Client: The target is S-adenosylmethionine decarboxylase proenzyme from an unclassified Fusobacterium, possibly just one domain: MEYEFCGTHLIAEGYFLNYDDLNNINLFLELLNKGIHKANVTNCGTLIKKFEPTGITIVILLSESHISIHTYPEKQALFLDIFTCGAKNPKIIFNEIKNYFSKKEKKGAKFDIKIFKRGKKN

My starting nanobody, numbered sequentially like the target, is: EVQLVESGGGLVQAGESLRLSCAASGSTFTFYMMGWYRQPPGKQREGVAAIYADVYIEYAESVKGRFAISKANAKNTVYLQMNSLRPEDTAVYYCKVGDSVGKYWGQGTQVTVSS

Predicted structure:
């Protein structure tokens, strides 16, 4: 098969995010699956853990790689990892999260991202 | 293009059971969410039960222990088993499903529980 050993890894930190949204499983599944569709990748499976007293972890297996998100409502923050293989663009998925929280928080939400190219592109 | 076919509503006496079903078709994507909402007379629509990603289930506090949601993956069908029904459960019940492109509502089915 023709999967090349290369991909794009986006890691992100979000700050000043709404507490109730950070505990909302449906919100994150909606945003992530919309981004997955727009990025033309395939959701192969999802694991979800809701923590006491607050916080969510969601891990999504993609046919091309993976997504993970960990929320910290008590810190108004989250971590997000998106790895996509080949030419797929993880920023499309990230933008669903960023755009939602930027609208919701008006002028408060901040995201720090780093993007790494991994493997060899011949 | 997503189509929802609901069934199972009706008139029952308090303490009896009903089972609602909702078959979803027309999507080329897996539904990430399937669930039930209800609208009691004179009130706003409220959530009852939902399955997310086939692994995470939520219930409204008022129905815990009495209602059970389940899914038949091969047919994209979600069920709501409603046991020990009370007059306060009287409502129009709506199926809701979500895929990667949209959210879709059923037409609603009336459940009436008499004392």
């Amino acid at each position: 098969m023709e999967y090349e050993f290369c991909g794009t890894h986006l890691i992100a930190e979000g700050y000043f995010l709404n507490y109730d949204d950070l505990n909302n499983i449906n919100l994150f599944l909606e945003l992530l699956n919309k981004g997955i569709h727009k990025a033309n990748v395939t959701n192969c499976g999802t694991l979800i853990k809701k923590f006491e007293p607050t916080g969510i972890t969601i891990v999504i297996l993609l046919s091309e790689s993976h997504i993970s998100i960990h929320t910290y409502p008590e810190k108004q923050a989250l971590f997000l990892d998106i790895f996509t293989c080949g030419a797929k663009n993880p920023k499309i998925i990230f933008n669903e999260i960023k755009n939602y929280f930027s609208k919701k928080e008006k002028k408060g939400a901040k995201f720090d991202i780093k993007i790494f190219k991994r493997g060899k592109k011949n | 293009e997503v189509q929802l076919v609901e069934s199972g509503g009706g008139l029952v006496q308090a303490g009896e059971s009903l089972r609602l079903s909702c078959a979803a078709s027309g999507s080329t994507f897996t539904f990430y969410m399937m669930g039930w909402y209800r609208q009691p007379p004179g009130k706003q629509r409220e959530g009852v039960a939902a399955i997310y990603a086939d692994v995470y289930i939520e219930y409204a506090e008022s129905v815990k222990g009495r209602f059970a949601i389940s899914k038949a993956n091969a047919k994209n069908t979600v069920y709501l088993q409603m046991n020990s029904l009370r007059p306060e459960d009287t409502a129009v019940y709506y199926c809701k499903v979500g895929d990667s492109v949209g959210k879709y509502w059923g037409q609603g089915t009336q459940v009436t529980v008499s004392s």

Where is the site?

Consultant: It spans the target's helical I25, N26, L29, E30, N33, K34 and H37, and strand residues T46, I48 and K50. All structures and binding effects here come from computation, not measurement. Each step mutates the incumbent, the best design so far.

Client: Binder S100, in CDR3, has no assignable contacts because the starting pose is uncertain. Does S100->A hold the target more tightly?

Consultant: Seemingly yes, and it becomes the incumbent. A100 rests against target H37, whose ring may suit a methyl better than a hydroxyl.

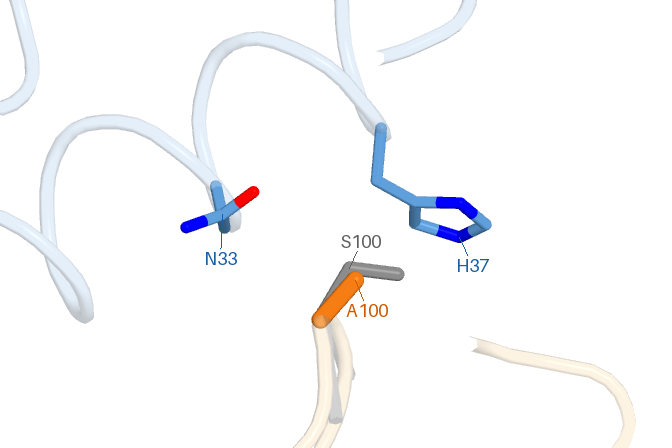
S100->A near target N33 and H37, with the old side chain gray, the new one orange and target residues blue. Dashes in these pictures mark polar contacts in a single prediction; the text follows the consensus of the predictions, so the two can differ.

Client: Binder K103, in CDR3, forms a salt bridge with target E30. How would K103->Y change the interaction?

Consultant: It is predicted to weaken it, so lysine stays. No reliable pose emerges, plausibly because tyrosine cannot balance the glutamate's charge.

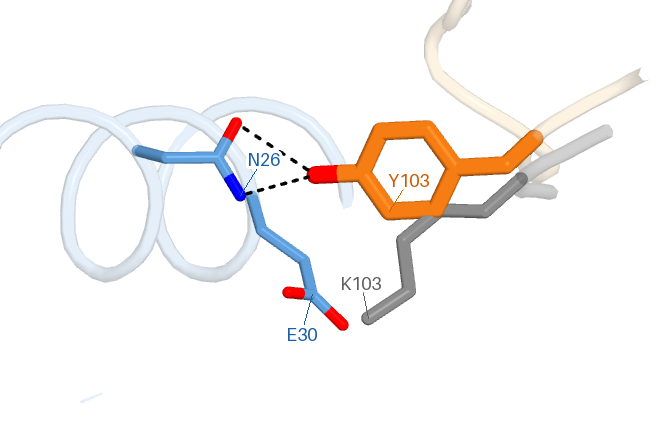
K103->Y near target N26 and E30.

Client: Binder Y52, in CDR2, lies against target I25, N26 and L29. Is binding stronger or weaker with Y52->L?

Consultant: Much weaker in the prediction, so we keep tyrosine. The pose becomes uncertain; this incumbent may depend on the ring's broad surface.

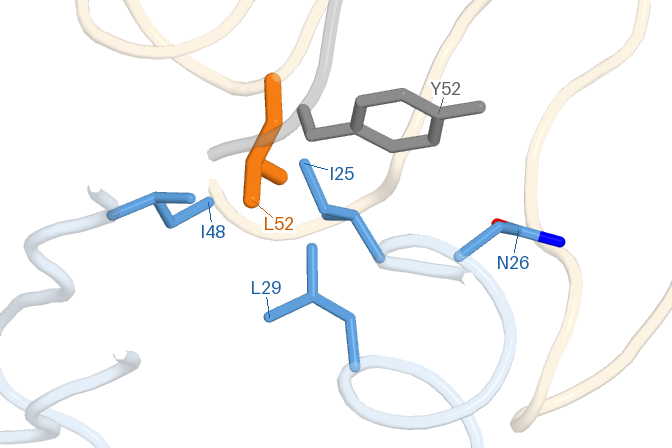
Y52->L laid onto the earlier design's pose, near target I25, N26, L29 and I48.

Client: Binder Y32, in CDR1, touches target N33. What would you expect from Y32->F?

Consultant: Probably weaker binding, so it is dropped. The nanobody has no clear placement. Only the hydroxyl is removed, suggesting it matters beside this partly polar helix.

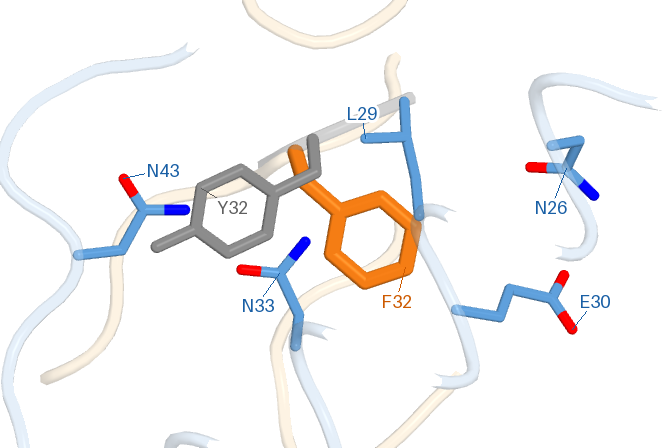
Y32->F near target N26, L29, E30, N33 and N43.

Client: Binder T28, in CDR1, makes no consistent target contact. Does T28->H tighten the grip?

Consultant: Seemingly not; it loosens, and threonine stays. The pose is uncertain, and the contacts don't explain why.

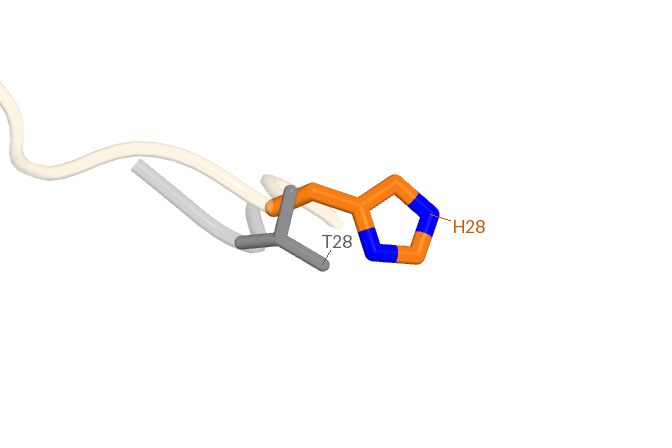
T28->H, with no target residue close enough to draw.

Client: Binder M33, in CDR1, only grazes target N26. How would M33->Y affect the interaction?

Consultant: It would weaken it greatly, by prediction, so methionine stays. No dependable pose remains. Perhaps a rigid ring cannot fit where a flexible chain does.

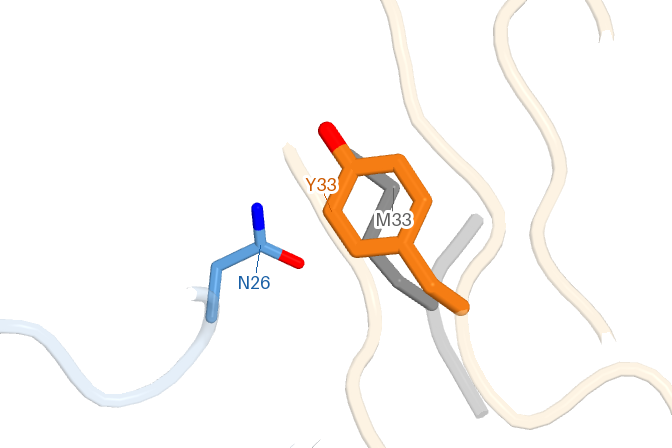
M33->Y near target N26.

Client: Binder G98, in CDR3, has no lasting contact with the target. Stronger or weaker with G98->A?

Consultant: Predicted stronger, and it joins S100->A in the incumbent. A98 makes no lasting contact either. Alanine restricts the backbone more than glycine, so it may steady the loop.

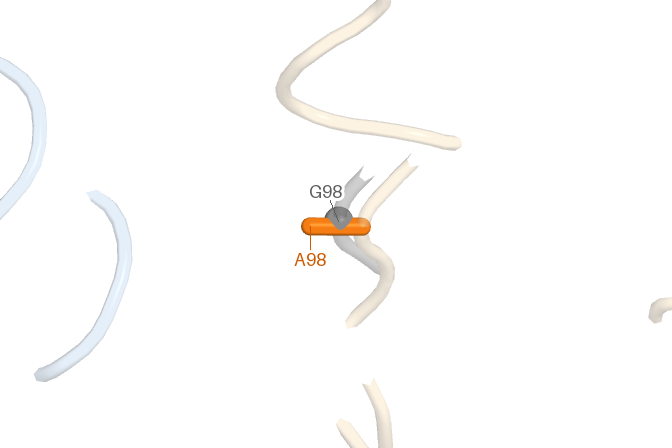
G98->A, with no target residue close enough to draw.

Client: Binder K103 still pairs with target E30. What do you expect from K103->Y on this incumbent?

Consultant: Probably much weaker binding, so it is discarded. Y103 touches and hydrogen-bonds to E30, but the salt bridge disappears and binder V101 loses target H37. A neutral hydrogen bond appears a poor substitute for the charge pair.

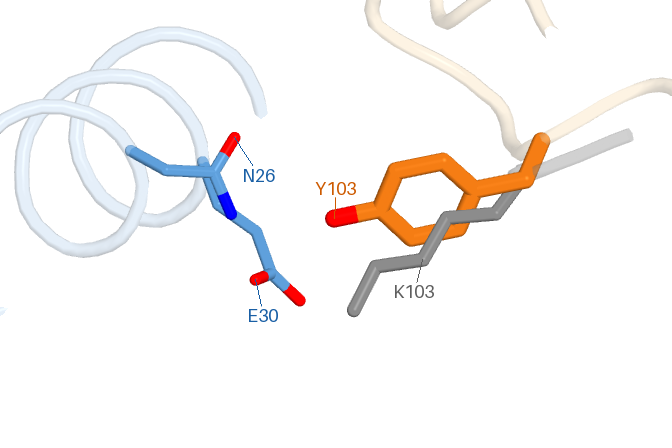
K103->Y near target N26 and E30.

Client: Binder Y32 now lies across target L29, E30 and N33. Does Y32->Q hold on more tightly?

Consultant: Seemingly not; its grip loosens sharply, so tyrosine stays. The pose is unresolved. Glutamine offers hydrogen bonding but no ring, and this position may need both.

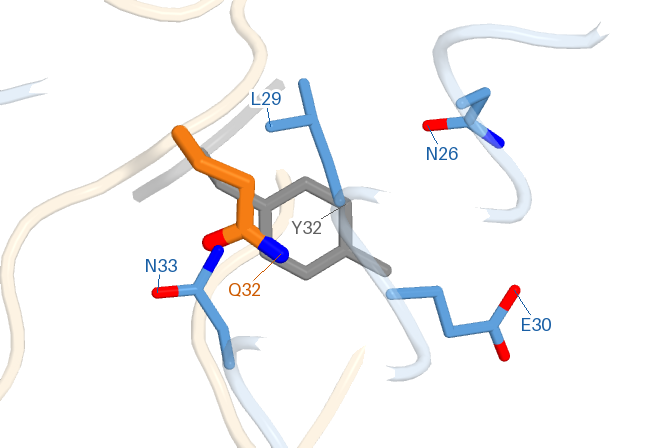
Y32->Q near target N26, L29, E30 and N33.

Client: Binder Y52 still contacts target I25, N26 and L29. How would Y52->L change things with A98 present?

Consultant: It is predicted to strengthen binding, and is carried forward. L52 keeps I25 and N26, while binder A53 picks up target L29. The backgrounds differ only by G98->A, so a steadier CDR3 may let the smaller residue settle in where it previously could not.

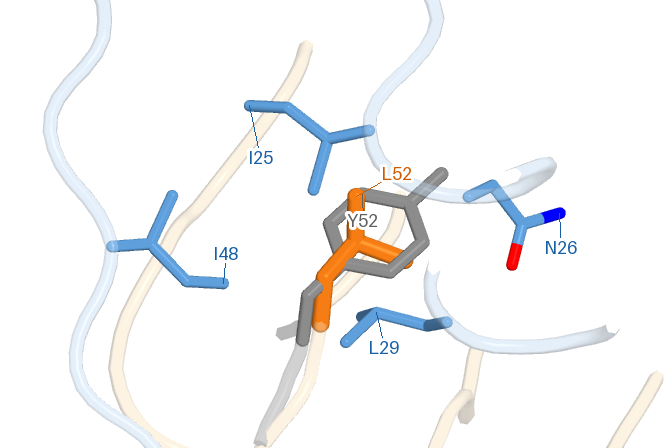
Y52->L near target I25, N26, L29 and I48.

Client: Binder A53, in CDR2, sits against target L29 and T46. Stronger or weaker with A53->P?

Consultant: Far weaker, as modelled, so alanine stays. P53 keeps both contacts, and binder L52 and D54 gain target L29 and L47 respectively, but binder V55 loses target I48. Proline's ring may distort the loop.

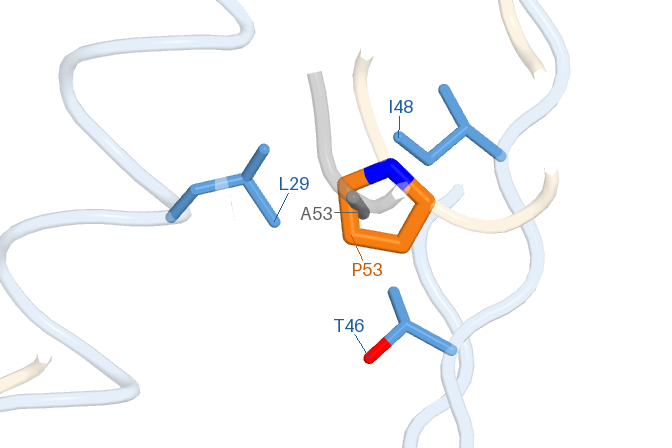
A53->P near target L29, T46 and I48.

Client: Binder F29, in CDR1, leans on target H37. What should F29->L do to binding, if anything?

Consultant: Probably nothing, so the incumbent stands. Leucine reaches H37 too, suggesting that nonpolar surface suffices without an aromatic ring.

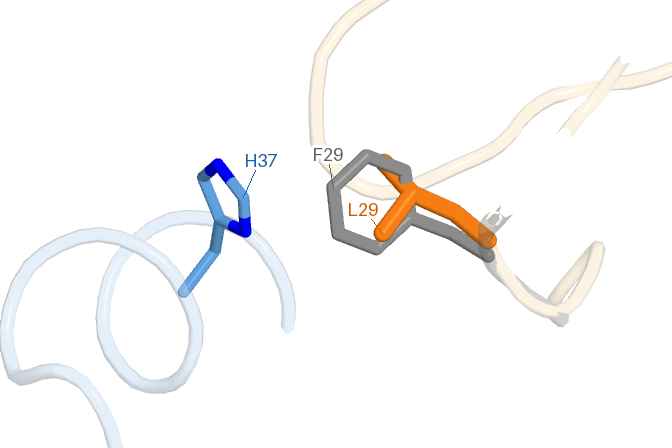
F29->L near target H37.

Client: Binder Y56, in CDR2, covers target I25, I48 and K50. Does Y56->S grip more tightly?

Consultant: Seemingly not; it loosens considerably, and we keep tyrosine. Serine only brushes the isoleucines and misses K50, probably leaving this hydrophobic patch poorly covered.

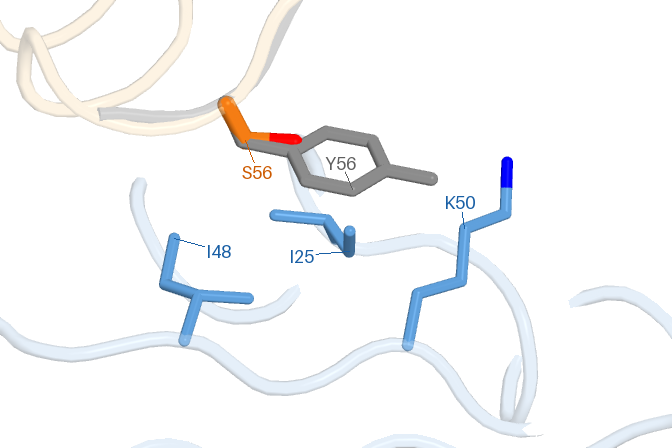
Y56->S near target I25, I48 and K50.

Client: Back at binder A53, against target L29 and T46, how would A53->Y change the interaction?

Consultant: The prediction is a large weakening, so it is set aside. Y53 retains both contacts and hydrogen-bonds to target N33 and N43, while binder L52 gains target L29. Those gains don't explain the loss; as with proline, the loop may accommodate a larger residue poorly.

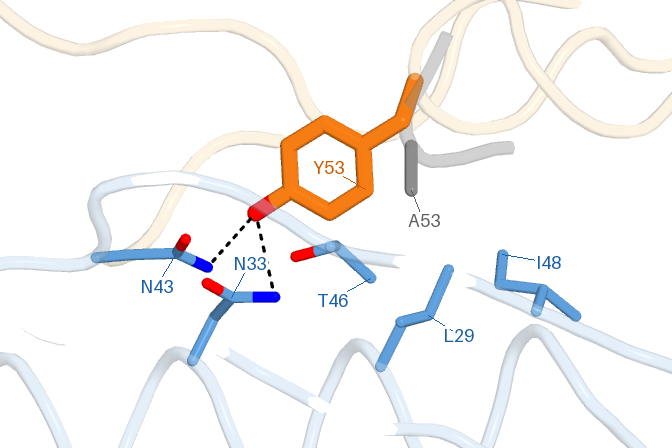
A53->Y near target L29, N33, N43, T46 and I48.

Client: Binder Y32 spans target L29, E30 and N33. Stronger or weaker with Y32->I?

Consultant: Predicted much weaker, so tyrosine remains. Isoleucine keeps E30 and N33 but loses L29. Together with phenylalanine and glutamine, this suggests a need for tyrosine's reach, ring and hydroxyl combined.

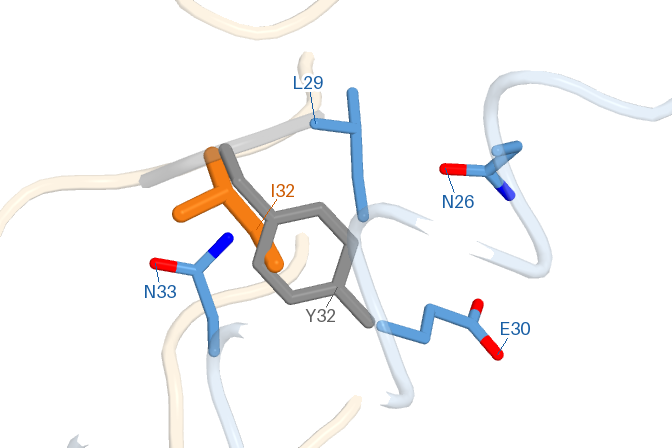
Y32->I near target N26, L29, E30 and N33.

Client: Binder Y56 rests on target I25, I48 and K50. What would you expect from Y56->L?

Consultant: Probably weaker binding, so it is not kept. Leucine holds both isoleucines but loses K50, which forms a salt bridge with binder E58 instead. The drop is smaller than with serine, consistent with hydrophobic coverage mattering.

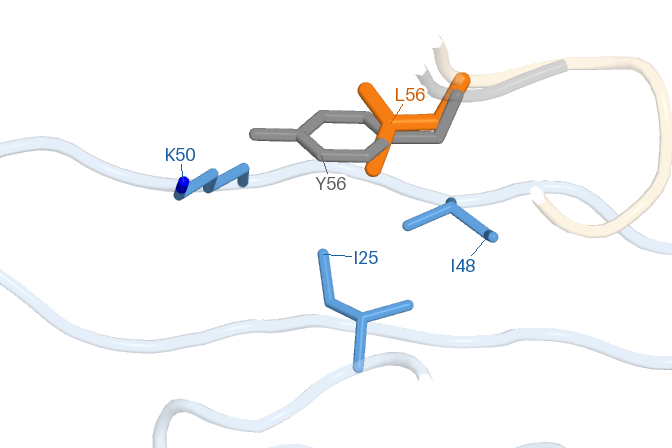
Y56->L near target I25, I48 and K50.

Client: Which design is best overall?

Consultant: The one carrying Y52->L/G98->A/S100->A. Its predicted binding is far better than the start's, with moderate confidence in the interface. Its sequence is: EVQLVESGGGLVQAGESLRLSCAASGSTFTFYMMGWYRQPPGKQREGVAAILADVYIEYAESVKGRFAISKANAKNTVYLQMNSLRPEDTAVYYCKVADAVGKYWGQGTQVTVSS

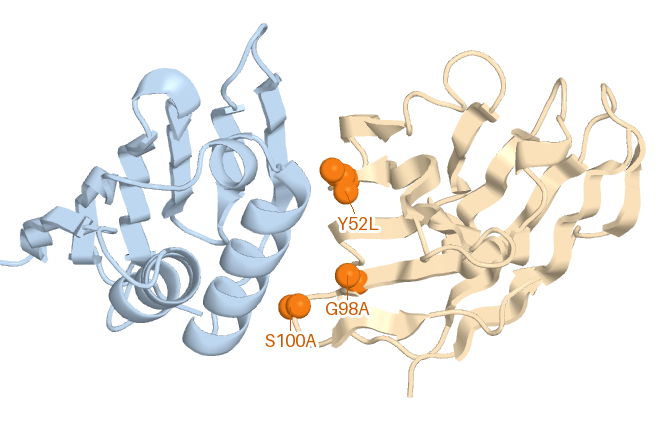
The final complex, with the target pale blue, the binder pale orange and side chains that differ from the start as orange spheres.

Client: What does this target want from a binder?

Consultant: The predictions favor nonpolar coverage plus a charge pair. On the binder, they prefer Y32 across target L29, E30 and N33, Y56 over target I25, I48 and K50, and positively charged K103 opposite target E30.

Small A53 suits target L29 and T46, with binder V55 on target I48. Binder A100, V101 and either phenylalanine or leucine at 29 meet target H37. Alanine is favored at binder 98 despite making no steady contact, and leucine at 52, against target I25 and N26, only alongside it.

The predictions argue against replacing binder Y32 or Y56, swapping K103's charge for a tyrosine, or introducing histidine at 28, tyrosine at 33, or proline or tyrosine at 53. Extra contacts alone do not ensure better predicted binding.